# Minibinder substitutions against a Neisseria molybdenum ABC transporter ATP-binding protein

How does a helical binder grip a surface where small nonpolar side chains lie among charged groups and exposed backbone? This site on the Neisseria molybdenum ABC transporter ATP-binding protein poses that problem, since covering hydrophobic surface also risks taking water away from its polar neighbours.

Target sequence: MKEQTMTPIAALIYRGEGNDELRLLWQAVENWRRQGLRVVGLLNKLDANGNKMRDRTASLTDSREYAIMYDGGCSDDACLLDPHGLAASSEVIREALASPPDILVFNKFGHTESENSGLIEEYAAAVGAGIPVVSLLSEKYLPEWRNFTDGMGTELTGTEDLAAWAAAVAAG

Starting binder: MSPKMKRWVKLNLKFFKMLEKKVAELKEIRDKYGSKAAEKAIKLAQEMIRLSKKAFNKKVKKALQ

A model of the two together, with the target as the first chain:
């Protein structure tokens, strides 16, 4: 019997800035919720023009979006994660472990995660619990993500892939 | 157990080792510096490990039925 290609670990792969992919993932969250799925997690906010706000994430724990902001100054090249934002992010993931959602959105697997830092432990814990997890992934970290997931990840592009993935993993 | 499920089990064991290594590192910090922050981090990490293993074991049991 052939292996199924859809697994609970997924990444929406983007090139460049990822603005389009962030918009698609926000649309997917809305669509999944209309289907009755409980979706929680973290995702970068979009500004009024539909572009990524790099220094702001929203909690998806309820139907309203909340900003989790850095509590300190940063520059484009030297910005470190704000400890308050990091703590809030960790609490969102821990709460998902205690009350598993249908889908957990883990903002991104990025530079810090590719170096086994940032929220990598939270990511691993959610995956270990079997919670369907989706994150944004820049193609430049694709090798690291593939290694981290031991090839068990589902690589998504576009709206149809997101919908098919959710249908395959959230039903069960 | 299917080949896909076997790979899934192997990946999860890798992740549990990673999490337990983190706990050990935090315990060294607590023991060396007497850190209350490290103590809190240990408790949080242990709770995450407990919840993840409980869910994992349940899924493995279901897959073996």
């Amino acid at each position: 019997m052939k292996e199924q290609t859809m697994t609970p670990i997924a990444a929406l792969i983007y090139r460049g800035e990822g603005n389009d992919e962030l918009r698609l993932l926000w649309q997917a969250v809305e669509n999944w919720r209309r289907q009755g799925l409980r979706v929680v997690g973290l995702l970068n906010k979009l500004d009024a023009n539909g572009n990524k706000m790099r220094d702001r994430t929203a909690s998806l724990t309820d139907s309203r979006e909340y900003a989790i902001m850095y509590d300190g100054g940063c520059s484009d090249d030297a910005c470190l994660l704000d400890p308050h934002g990091l703590a809030a992010s960790s609490e969102v993931i821990r709460e998902a472990l205690a009350s598993p959602p249908d889908i957990l959105v883990f903002n991104k697997f990025g530079h810090t995660e590719s170096e086994n830092s940032g929220l990598i432990e939270e990511y691993a814990a959610a995956v270990g619990a079997g919670i369907p997890v989706v994150s944004l992934l820049s193609e430049k970290y694709l090798p690291e993500w593939r290694n981290f997931t031991d090839g068990m990840g589902t690589e998504l592009t576009g709206t149809e892939d997101l919908a098919a993935w959710a249908a395959a993993v959230a039903a069960g | 157990m299917s080949p896909k499920m076997k790979r899934w089990v192997k990946l999860n064991l890798k992740f549990f080792k990673m999490l337990e290594k983190k706990v050990a590192e935090l315990k060294e910090i607590r023991d060396k510096y007497g850190s209350k922050a490290a103590e809190k981090a240990i408790k949080l990490a242990q709770e995450m490990i407990r919840l993840s293993k409980k869910a994992f074991n349940k899924k493995v049991k279901k897959a073996l039925q």

Every structure, and every gain or loss described here, is a computational estimate rather than a measurement. Each mutant is compared with the reference, the best design so far, initially the starting binder.

## 1. L19M/L51R

Binder L19 (helix 1) rests on target E121 and A125, and L51 (helix 2) on target L97 and A98. The mutant scores below the reference and cannot be placed reliably. Arginine probably suits the nonpolar patch poorly, though neither substitution is tested alone.

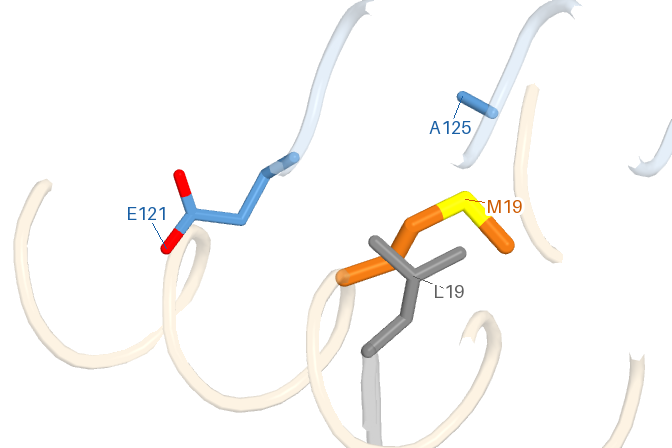
L19M beside target E121 and A125, with the old side chain gray, the new one orange and target residues blue. These views use one predicted model apiece and draw its polar contacts as dashes; the text counts only contacts that most of the models share.

## 2. R7W/L51I

Binder R7, in helix 1, touches target M152, while L51 covers target L97 and A98. Predicted affinity is lower. The binding geometry is uncertain; tryptophan's bulk or isoleucine's branching could be responsible.

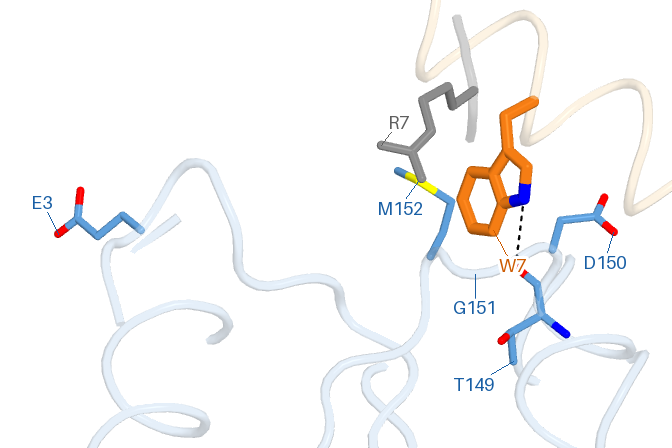
R7W near target D150, G151 and M152.

## 3. W8Y/S52L

Binder W8 (helix 1) spans target P8, I9, V127, G130 and M152, and S52 (helix 2) hydrogen-bonds to the target's A125 backbone. The pair is predicted to be damaging. No dependable complex emerges, but tyrosine offers a smaller ring and leucine lacks serine's hydroxyl, so either may contribute.

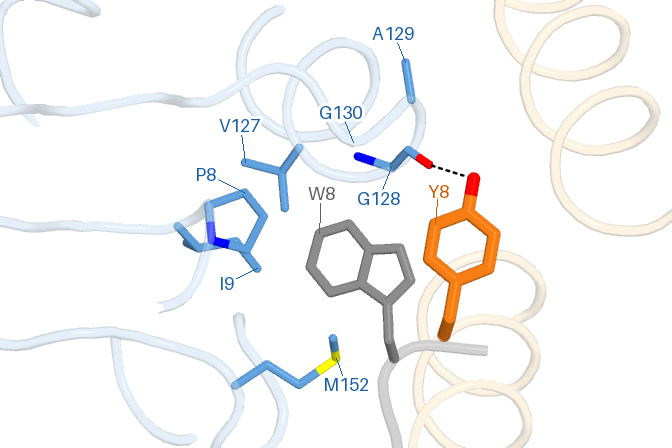
W8Y among target P8, I9, V127, G130 and M152.

## 4. K22I

Binder K22, in helix 1, lies against target E121. Isoleucine scores below the reference, with its contacts unresolved. Losing a flexible, positive side chain beside a glutamate is a plausible cost.

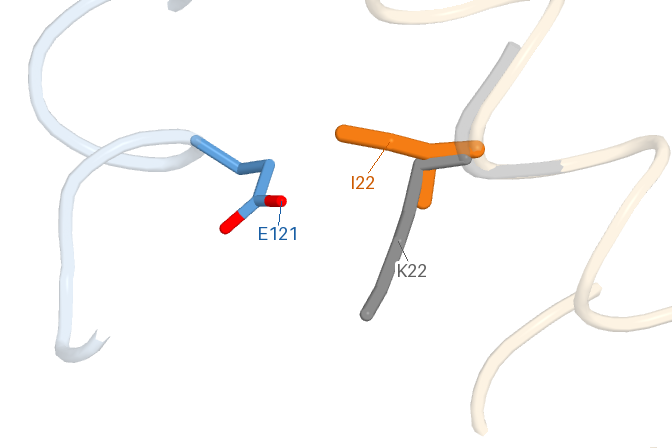
K22I near target E121, with the mutant laid onto the reference's pose.

## 5. K4E/M18R

In helix 1, binder K4 hydrogen-bonds to the target's M6 backbone and M18 touches target F148. This mutant has lower predicted affinity and no trustworthy placement. Glutamate cannot donate lysine's hydrogen bond, and arginine brings charge to a nonpolar contact; either might matter.

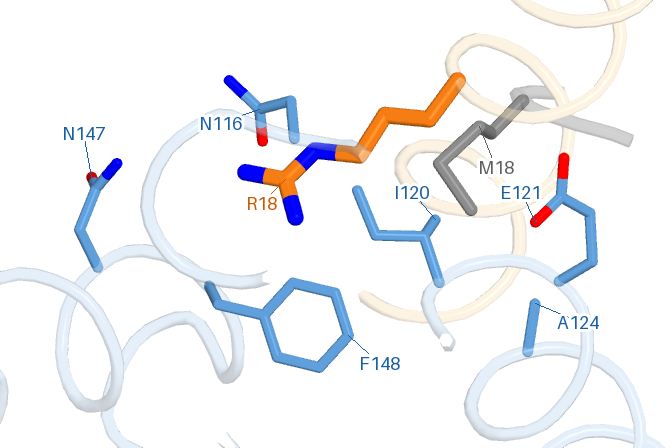
M18R near target N116, I120 and F148.

## 6. F15L

Binder F15, in helix 1, sits against target A124, V127 and F148. Leucine is predicted to be damaging here. The modelled arrangement is too uncertain to explain why.

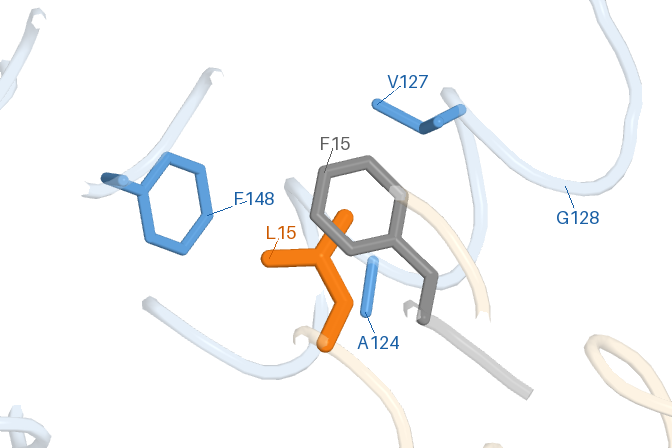
F15L beside target A124, V127 and F148.

## 7. A55D

Binder A55, in helix 2, touches target A129. Aspartate scores far below the reference. Its contacts cannot be assigned, but a carboxylate would probably be poorly solvated against alanine and nearby backbone carbonyls.

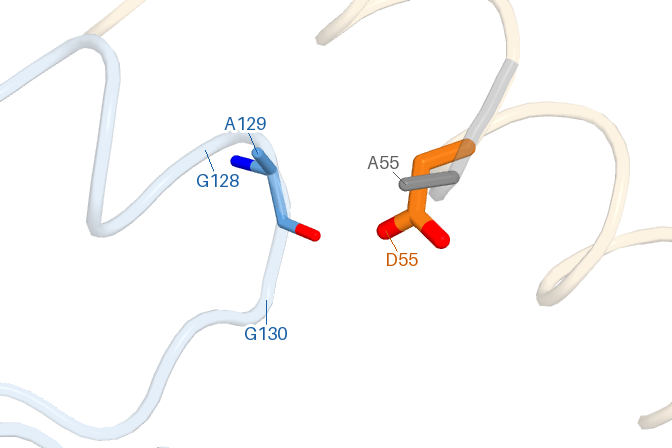
A55D beside target G128, A129 and G130.

## 8. A41R/L44Q

In helix 2, binder A41 has no persistent target contact, while L44 leans on target R94. Predicted affinity is far higher, and the mutant becomes the reference.

Q44 still touches target R94, and R41 finds no consistent partner in this model. Binder M48 gains target E121, S52 gains a hydrogen bond to the target's A129 backbone, and W8 loses target P8. Polar residues may suit this charged edge, but the local contacts do not explain so large a gain.

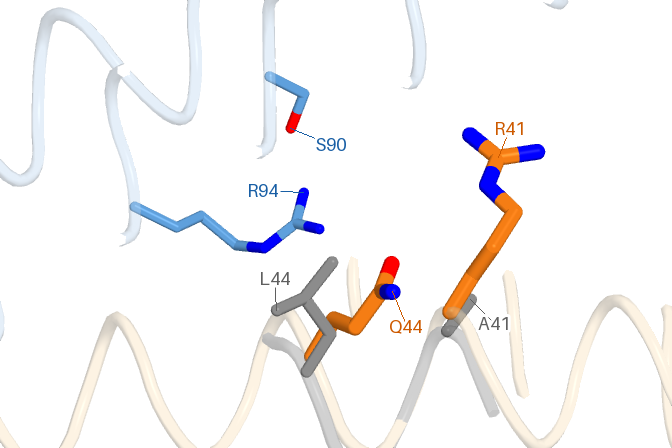
L44Q and A41R near target S90 and R94.

## 9. R7E/Q44L

Binder R7 hydrogen-bonds to the backbone of target D150 and G151 and touches M152; binder Q44 meets target R94. The mutant scores far below the reference. E7 keeps only target M152, L44 merely grazes target S90, E91 and R94, and binder M48 loses target E121 and A125. Replacing a hydrogen-bond donor with an acid near target D150 is probably costly, and the reversion may add to that.

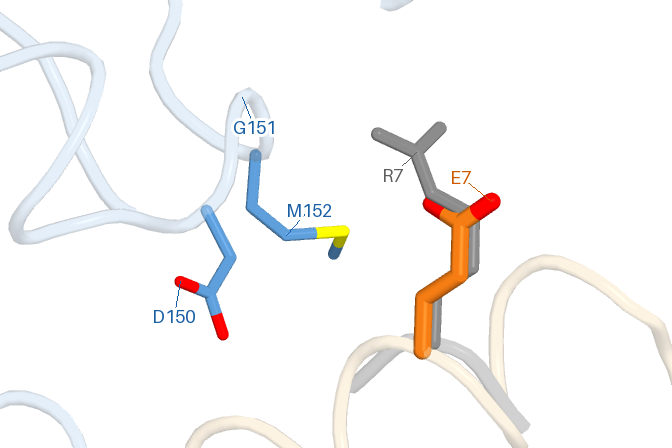
R7E beside target D150, G151 and M152.

## 10. L19K/F56H

Binder L19 contacts target E121 and A125, whereas F56, in helix 2, only brushes target G128. The pair is predicted to be severely damaging. No reliable structure results, so the cost of burying lysine against target A125 is only a possible explanation.

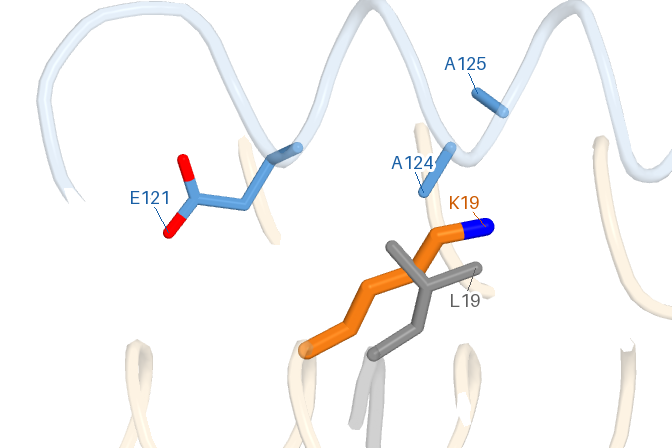
L19K near target E121, A124 and A125.

## 11. F15L/A55H

Binder F15 covers target A124, V127 and F148, and A55 touches target A129. The mutant scores above the reference and replaces it.

L15 keeps the same partners. H55 retains target A129, reaches P100 and hydrogen-bonds to the L97 backbone. Elsewhere, binder L19 gains target A124, S52 settles against target A129, and K22 forms a salt bridge with target E121. Since F15L alone scores lower in mutant 6, histidine is the likelier contributor, although the backgrounds differ.

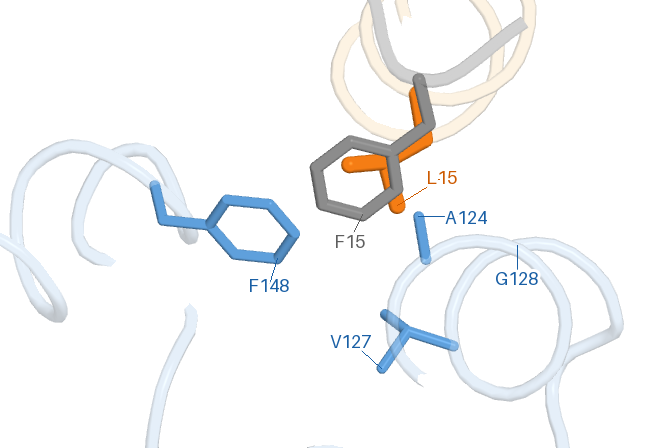
F15L among target A124, V127, G128 and F148.

## 12. L15T/S52M

Binder L15 contacts target A124, V127 and F148, while S52 hydrogen-bonds to the backbone of target A125 and A129. Predicted affinity is far lower. T15 reaches only target A124, and M52 touches target A125, G128 and A129 without hydrogen bonds. Target D150 loses binder L11 and K14, pairing with binder K10 instead. Reduced nonpolar coverage and the missing hydroxyl are both plausible causes.

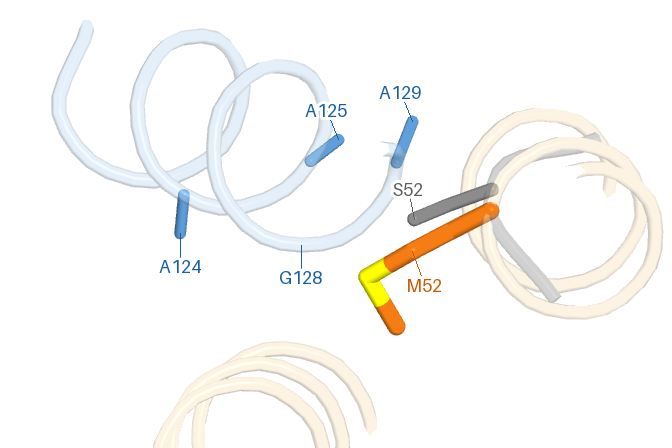
S52M beside target A125, G128 and A129.

## 13. A45I

Binder A45, in helix 2, makes no lasting contact with the target. Isoleucine is predicted to be advantageous and is carried forward. It reaches target E121, whose salt bridge with binder K22 disappears. The added packing apparently outweighs that loss.

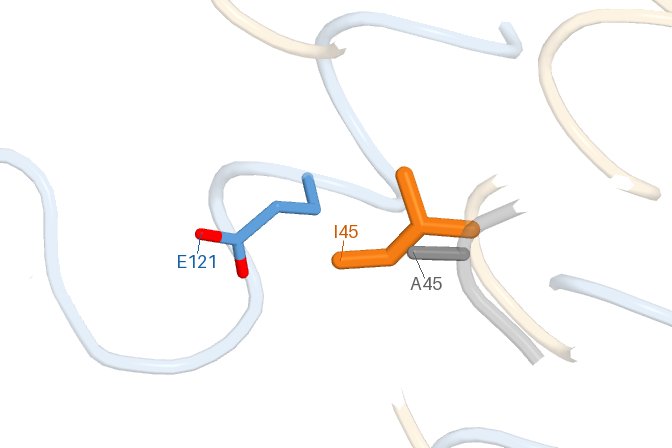
A45I beside target E121.

## 14. M48D

Binder M48, in helix 2, stretches across target R94, L97, E121, E122 and A125. With aspartate, predicted affinity is lower. D48 rests only against target R94 and L97 and brings its negative charge near E122, suggesting both lost packing and repulsion.

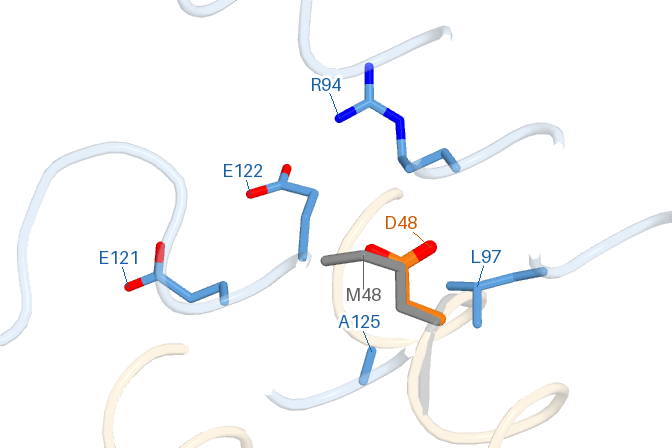
M48D among target R94, L97, E121, E122 and A125.

## 15. M18R/M48D

Binder M18 touches target F148, and M48 covers the patch around target L97 and E122. The mutant scores below the reference. R18 keeps target F148 and hydrogen-bonds to N116. D48 forms a salt bridge with target R94 but remains near E122, while binder R7 and K14 each lose a bond to the target backbone. The new polar contacts seem insufficient compensation.

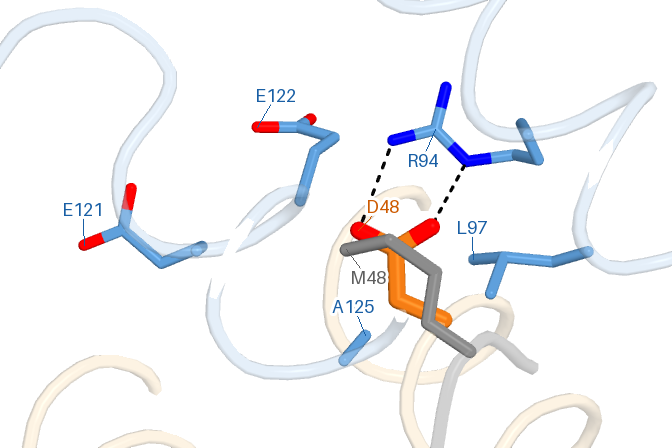
M48D near target R94, L97 and E122.

## 16. L15F/R41L

Binder L15 meets target A124, V127 and F148. In this reference, R41 forms salt bridges with target E121 and E122, despite lying near the positive R94. The pair is predicted to be damaging. F15 adds target G128, but L41 has no stable partner, and binder L19 and I45 lose target A124 and E121 respectively. Lost charge pairing is a likely cause, though the larger ring may also disturb its neighbours.

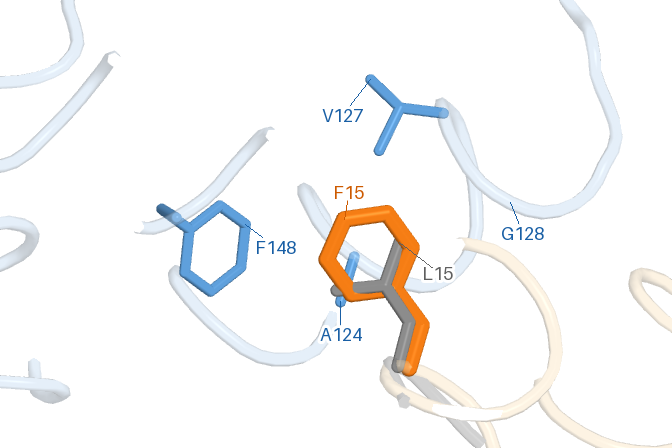
L15F among target A124, V127, G128 and F148.

## The final design

Mutant 13 is the best overall. It carries F15L/A41R/L44Q/A45I/A55H, scores far above the starting binder and has a confidently predicted interface.

Final binder: MSPKMKRWVKLNLKLFKMLEKKVAELKEIRDKYGSKAAEKRIKQIQEMIRLSKKHFNKKVKKALQ

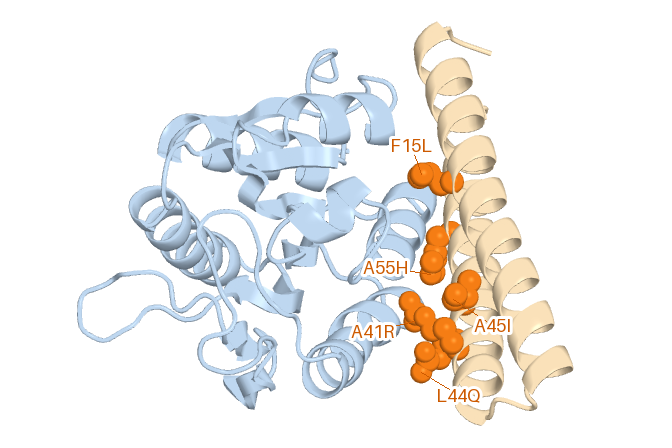
The final complex, with the target pale blue, the binder pale orange and side chains that differ from the start as orange spheres.

## What the predictions favor

The predictions favor nonpolar coverage from both binder helices. In helix 1, W8 and L11 meet target M152, L15 and M18 meet target F148, and L19 covers target A124 and A125. In helix 2, M48 and L51 cover target L97, while I45 reaches target E121. The choice between leucine and phenylalanine at binder position 15 may depend on the other substitutions.

Around this core, the favored binder side chains hydrogen-bond to exposed target backbone: R7, N12, K14, S52 and H55. At the charged edge, the best design places positive R41 and K22 near target E121, and neutral, polar Q44 against target R94.

The clearest things to avoid are aspartate at binder positions 48 and 55 and isoleucine at 22, each of which lowers predicted affinity alone. Paired substitutions also argue, less directly, against charge at 19 or 51 and against removing the hydrogen-bond donors at 7 and 52.